A binder at this site had to cover nonpolar side chains while accommodating the polar and charged groups beside them. The target, an RNA-binding protein from Bacillota, presented a helix bearing leucine, methionine and asparagine, a short loop, and a strand carrying both positive and negative charge.

Target sequence: MTHELKIQPKYFNDVLMGTKTFEIRKNDRNYKVGDMLILKEWVPGTRVYTGKELARKVTYITDYQQKPGYVVMAIE

Starting nanobody (VHH): EVQLVESGGGLVQPGRSLTLSCAASGFTFSINPMGWYRQAPGKQRELVAAIRDDQAGYADSVKGRFTISRDNAKNSIYLQMNSLRPEDTALYYCAASLPRSTGLYWGQGTQVTVSS

Modelled complex:
Amino acid sequence: MTHELKIQPKYFNDVLMGTKTFEIRKNDRNYKVGDMLILKEWVPGTRVYTGKELARKVTYITDYQQKPGYVVMAIE
Amino acid sequence: EVQLVESGGGLVQPGRSLTLSCAASGFTFSINPMGWYRQAPGKQRELVAAIRDDQAGYADSVKGRFTISRDNAKNSIYLQMNSLRPEDTALYYCAASLPRSTGLYWGQGTQVTVSS
């Protein structure tokens, strides 16, 4: 399964740099290990996509000690 | 041994340009993410620009003014800084992200001062 997700420029850059290797999201998409995330850079103030995106694979998922409905996903 | 050596910093007037260089050694240059960070006195170190393969990303504060580039033949990255402002004054660091590392590798930094 492939999921297109908005990501703010700050976090997009951290994922690009390789220092941010996870995503915390409300699990309204039923994410599974092996799914692909397309992280699309999106600017909240202007509400436009910049045209940049990154593809990452979900390698691990847990909801341990998260608020109800949220998961932490490891991405590579 | 991983080494990152920055150069090209200096004192410049507002509106002028400056090019920073970072020479890298001790790792496979072409596949690792690299970037430029900066730290002004009393502020947190912030990512300015990152590059991996043919993708680059920029902090909002520098978009349209700064350009990161990579030269694999010289194992170097560059930061072209145009339309410099006093708020760009900072110590600029080259950084590399390597596999199986718990953090970034850093250069010693090069000072950029934008002042009348």
């Amino acid at each position: 399964m492939t999921h297109e997700l908005k990501i703010q420029p700050k976090y997009f850059n951290d994922v690009l740099m390789g220092t941010k290797t996870f995503e915390i999201r409300k699990n309204d998409r039923n994410y599974k290990v092996g799914d692909m995330l397309i992280l699309k850079e999106w600017v909240p103030g202007t509400r436009v996509y910049t045209g940049k995106e990154l593809a990452r694979k979900v390698t691990y998922i847990t909801d341990y000690q998260q608020k109800p409905g949220y998961v932490v996903m490891a991405i590579e | 041994e991983v080494q990152l050596v920055e150069s090209g910093g200096g004192l410049v007037q507002p509106g002028r340009s400056l090019t920073l260089s970072c020479a890298a050694s001790g790792f496979t240059f072409s596949i690792n993410p690299m970037g430029w960070y900066r730290q002004a006195p009393g502020k947190q170190r912030e990512l300015v620009a990152a590059i991996r393969d043919d993708q680059a990303g920029y902090a909002d504060s520098v978009k349209g003014r700064f350009t990161i580039s990579r030269d694999n033949a010289k194992n170097s990255i560059y930061l072209q800084m145009n339309s410099l402002r006093p708020e760009d004054t900072a110590l600029y660091y080259c950084a590399a992200s390597l596999p199986r590392s718990t953090g970034l590798y850093w250069g010693q930094g090069t000072q950029v001062t934008v002042s009348s």

All structures and binding effects described here came from computational prediction, with none measured in a laboratory. Residues were numbered sequentially along each chain, without an antibody numbering scheme. Each round edited the binder and compared it with the baseline, the best design up to that point.

## Round 1

Q55M + A59S + L104F altered two binding loops, CDR2 and CDR3. Q55 had hydrogen-bonded to the backbone of target E53, A59 had grazed target N13, and L104 had rested against target T19. The variant was predicted to bind worse. No reliable binding geometry emerged, so the loss could not be traced to one edit.

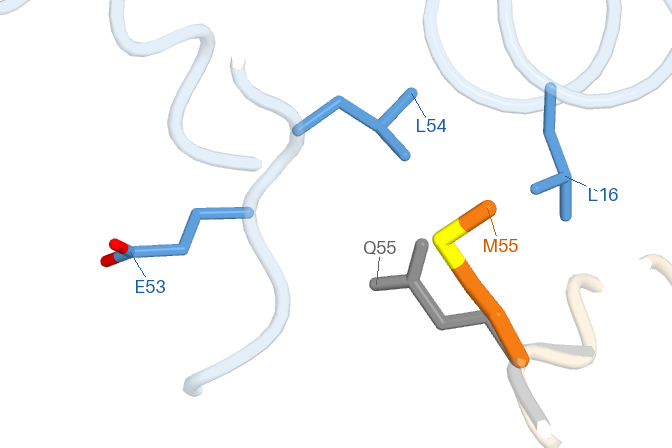
Q55M overlaid on the baseline pose near target L16, E53 and L54, with the old side chain gray, the new one orange and target residues blue. These views use one predicted model apiece and draw its polar contacts as dashes; the discussion ignores those that don't recur across predictions.

## Round 2

A56D + A59Y + L104T again changed the residues facing target N13 and T19, along with A56 in CDR2, whose backbone had hydrogen-bonded to target K52. Predicted binding was weaker. The model could not place the binder with confidence, leaving the cause open.

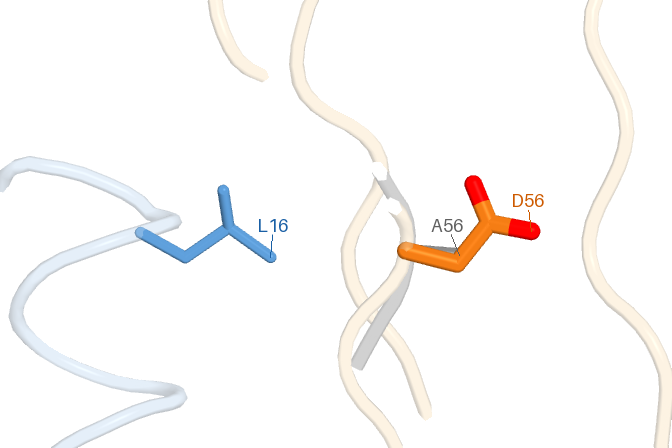
A56D beside target L16, overlaid on the baseline pose.

## Round 3

Q55M + G57Y replaced the glutamine bonded to target E53 and a CDR2 glycine lying lightly against target N13, L16 and K52. The pair ranked lower and gave no dependable complex. A lost hydrogen bond or crowding by the tyrosine ring could have been responsible.

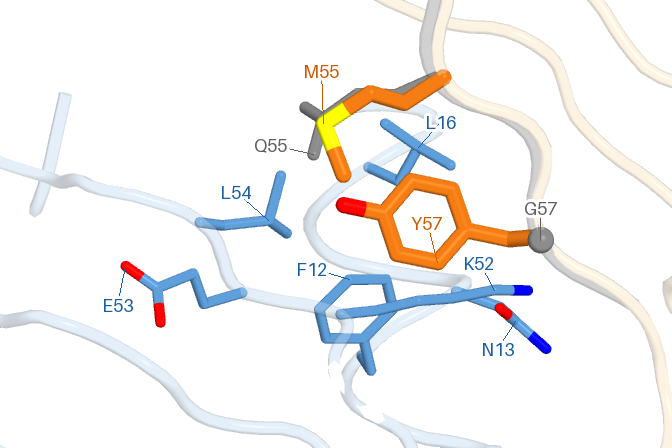
Q55M + G57Y overlaid on the baseline pose among target F12, N13, L16, K52, E53 and L54.

## Round 4

Q55L alone exchanged the amide that bonded to the backbone of target E53 for a hydrocarbon side chain. This variant was expected to be a weaker binder, and its placement was uncertain. Because a leucine side chain cannot hydrogen-bond, the starting interface may have depended on that polar link.

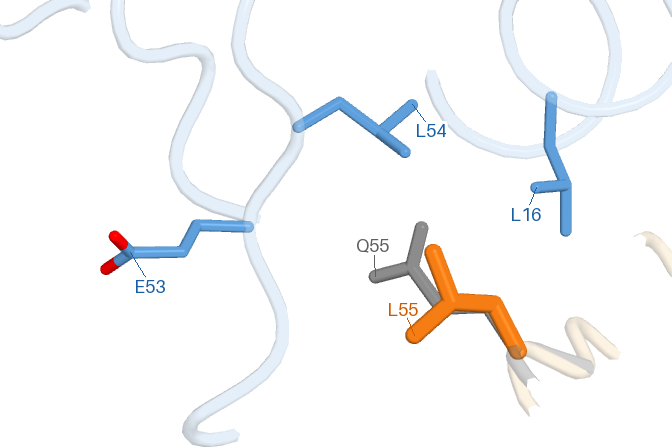
Q55L near target L16, E53 and L54, superimposed on the baseline pose.

## Round 5

M34F + Y58F changed a CDR1 residue that had brushed target M17 and a CDR2 residue whose backbone had bonded to target N13. Predicted affinity was about the same, and the starting design remained the baseline. Both contacts persisted, consistent with a main-chain bond that had no need of the tyrosine hydroxyl.

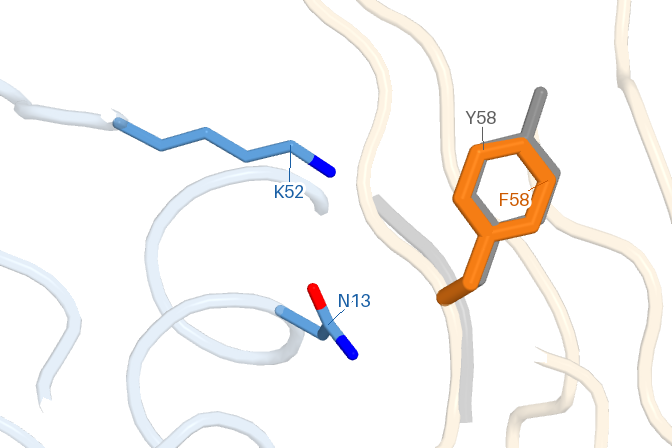
Y58F with target N13 and K52.

## Round 6

P33V + A56Y + L104T involved all three loops. P33 in CDR1 had leaned on target M17, A56 had bonded to target K52, and L104 had contacted target T19. The combination was predicted to bind worse. Without a trustworthy structure, the contacts offered no explanation.

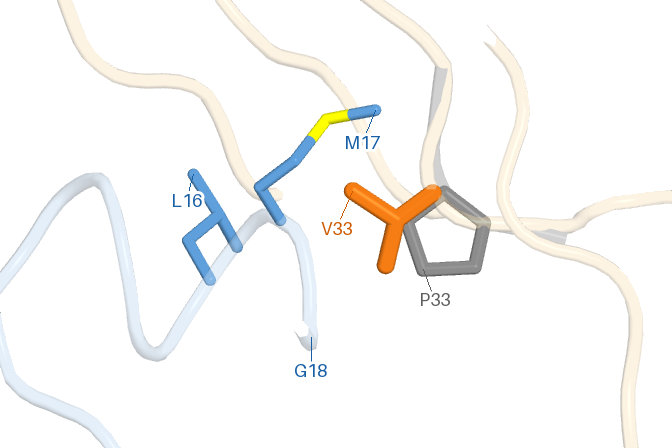
P33V overlaid on the baseline pose beside target L16, M17 and G18.

## Round 7

A50V added two methyl groups to a CDR2 side chain that had sat against L16 and M17 of the target helix. Predicted binding was stronger, and the variant became the baseline. V50 kept both contacts and reached target N13, while binder L104 gained contact with target M17. The branched side chain probably filled space that alanine had left against the helix.

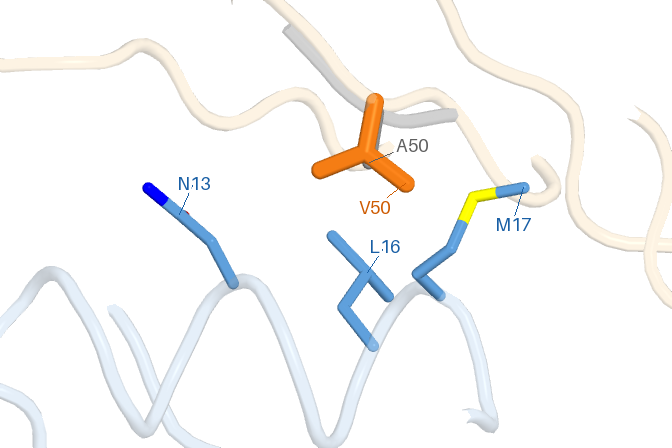
A50V with target N13, L16 and M17.

## Round 8

V50A + S97K + S101V removed that valine from the helix contact and changed two CDR3 serines. S97 had touched target M17 and hydrogen-bonded to its backbone, whereas S101 had no consistent partner. The variant ranked about level and was not kept.

A50 no longer reached target N13, binder L104 lost target M17, K97 lay against target G18, and V101 made no stable contact. Since alanine had ranked below valine, one or both serine edits presumably offset its return.

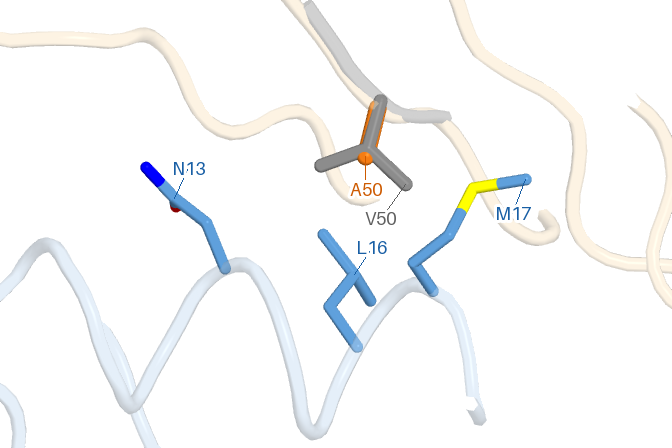
V50A with target N13, L16 and M17.

## Round 9

A56Y + S97K enlarged the alanine bonded to target K52 and the serine bonded to target M17. Predicted affinity was higher, and both edits joined V50 in the baseline.

Y56 preserved the backbone bond, and K97 settled against target G18. Target M17 gained contact with binder framework residue L47 while losing binder L104. Together with round 8, this suggested that lysine's long side chain suited the target loop, although neither edit was tested alone.

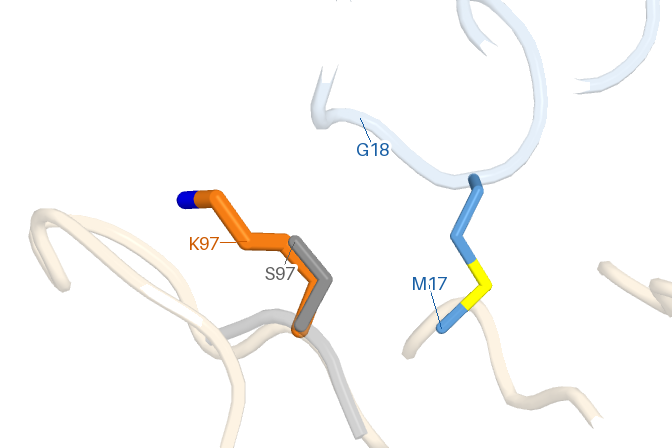
S97K beside target M17 and G18.

## Round 10

V50A + D54T + Q55L fell entirely within CDR2. V50 had contacted the target helix, D54 had no regular partner, and Q55 by now touched target L16 besides bonding to target E53. The design was expected to be a weaker binder.

L55 lay against target L16, K52 and L54, and T54 remained unengaged. However, A50 lost target N13 and binder L47 lost target M17, making looser packing on the helix a plausible cause.

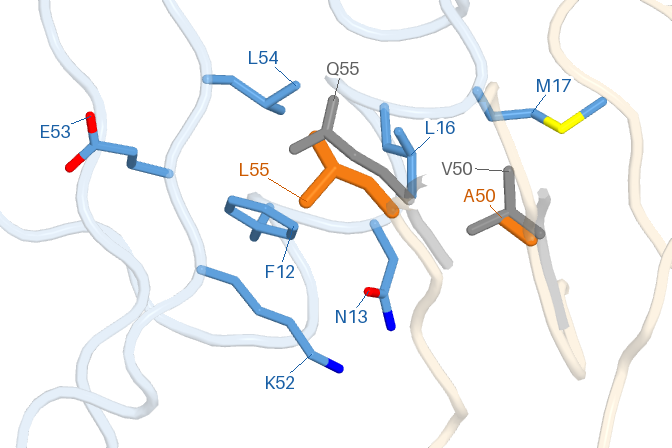
V50A + Q55L among target F12, N13, L16, M17, K52, E53 and L54.

## Round 11

P33Q + G35K + A95G changed three residues around target M17. P33 had pressed against it, while G35 in CDR1 and A95 in CDR3 had only skimmed it. Predicted binding was far weaker, with no reliable arrangement of the two chains. Longer polar or charged side chains may have fitted poorly around the nonpolar methionine.

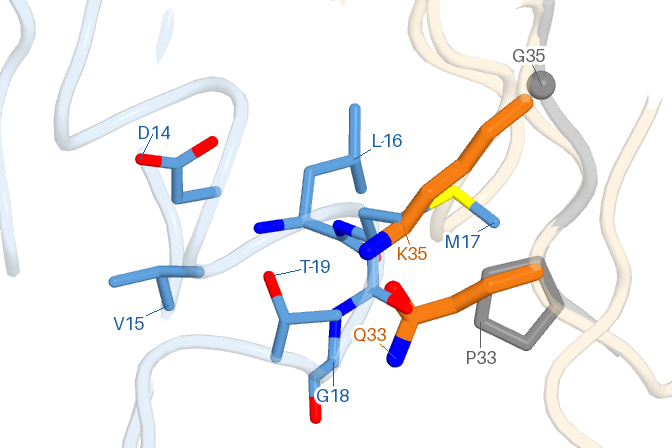
P33Q + G35K overlaid on the baseline pose along target D14 through T19.

## Round 12

G35Y + A95W + K97Q put aromatic rings at the two positions bordering target M17 and replaced the lysine lying on target G18. The variant ranked far lower, and its binding mode was unresolved. Crowding was a likely factor, since a small residue with little contact may still have no room to grow.

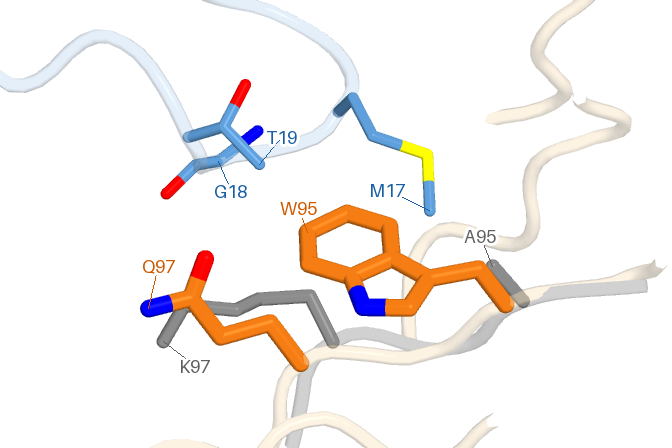
A95W + K97Q superimposed on the baseline pose near target M17, G18 and T19.

## Round 13

V50T + Y56I + K97N altered the residues contacting the target's helix, K52 and G18, respectively. The design was predicted to bind far worse.

T50 and I56 nevertheless kept their predecessors' contacts, and N97 hydrogen-bonded to the backbone of target M17 and G18, though binder L47 lost target M17. Burying a hydroxyl at position 50 may have been costly, but the contacts alone did not explain so large a drop.

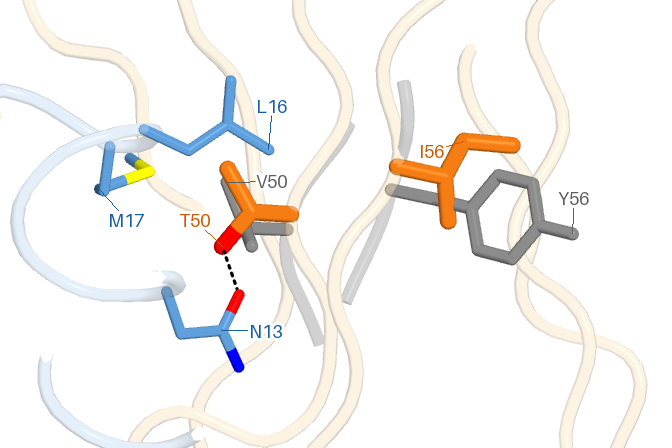
V50T + Y56I with target N13, L16 and M17.

## Round 14

Q55L was applied alone to the baseline carrying V50, Y56 and K97, where glutamine had touched target L16 and bonded to target E53. Predicted binding was essentially unchanged, and the edit was not retained. L55 kept only the contact with target L16. The contrast with round 4 suggested that the hydrogen bond mattered less once other parts of the interface had improved.

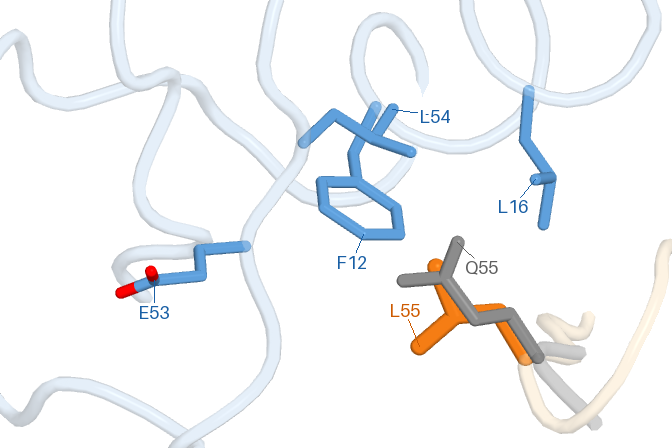
Q55L with target F12, L16, E53 and L54.

## Round 15

N32R + V50A + G57K changed a CDR1 residue with no lasting contact, the valine on the target helix, and the glycine near target N13, L16 and K52. Predicted affinity was far lower, and no convincing complex was obtained. Beyond the loss of valine, a lysine at position 57 might have been crowded or repelled by target K52.

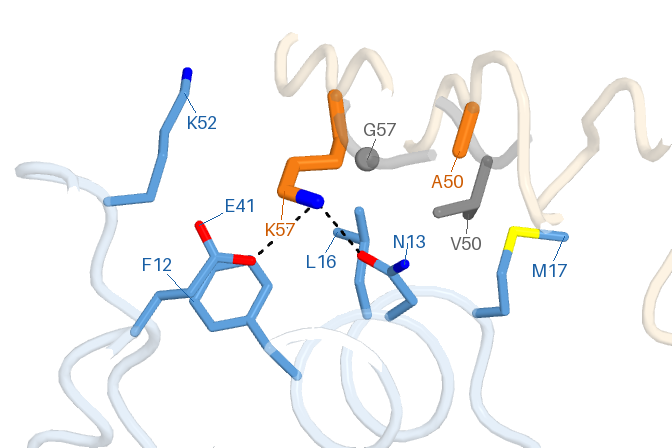
V50A + G57K overlaid on the baseline pose among target F12, N13, L16, M17, E41 and K52.

## Round 16

R52K + Q55L + Y56T changed three CDR2 residues. Binder R52 had touched target L16 while sitting near the like charge of target R56. Q55 had contacted target L16 and E53, and Y56 had bonded to target K52. The variant was predicted to bind better and became the baseline.

Binder K52 stayed against target L16 without the close approach to target R56. L55 reached target L16, K52 and L54, and T56 maintained the backbone bond. Reduced repulsion and broader nonpolar contact were plausible reasons. Since Q55L alone had been neutral on this baseline, the gain apparently required at least one of the other edits.

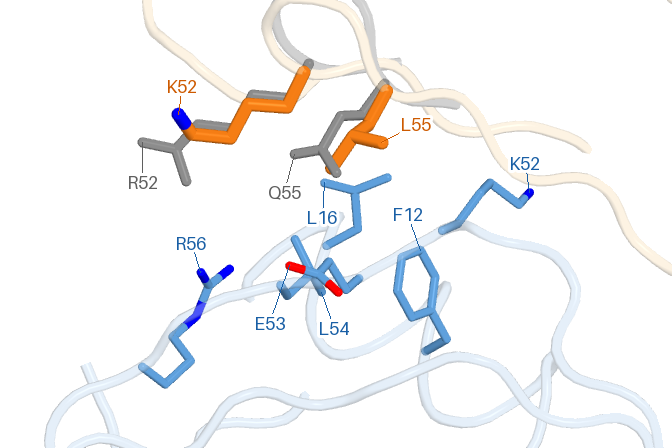
R52K + Q55L with target F12, L16, K52, E53, L54 and R56.

## The best design and the target's preferences

The round 16 design was the best overall and ranked far higher than the start, from which it differed by A50V + R52K + Q55L + A56T + S97K. Its interface was modelled with confidence.

Final sequence: EVQLVESGGGLVQPGRSLTLSCAASGFTFSINPMGWYRQAPGKQRELVAVIKDDLTGYADSVKGRFTISRDNAKNSIYLQMNSLRPEDTALYYCAAKLPRSTGLYWGQGTQVTVSS

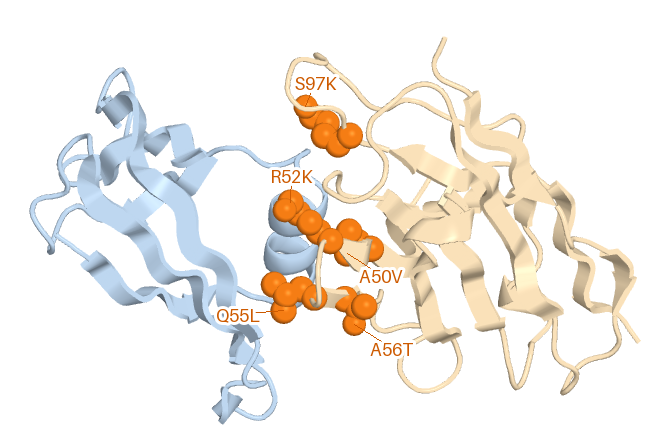
The whole final complex, with the target pale blue, the binder pale orange and side chains that differ from the start as orange spheres.

The predictions favored a largely nonpolar enclosure for target M17, formed by binder P33, V50 and the framework residues Y37 and L47. Valine at position 50, spanning target N13, L16 and M17, was the only improvement isolated by a single edit. At the target loop, the preferred designs placed binder K97 on target G18 and binder L104 on target T19.

In CDR2, the predictions favored lysine at 52, leucine at 55 and threonine at 56 as a set, with leucine tolerated only after other changes. Binder positions 56 and 58 supplied backbone hydrogen bonds to target K52 and N13, and each kept its bond with more than one side chain.

The predictions disfavored combinations that enlarged binder G35, G57 or A95, replaced P33 or L104, or put a polar group at position 50, although none of those changes was tested alone. Overall, they favored close nonpolar packing on the helix, intact backbone bonds from positions 56 and 58, and small residues where space appeared tight.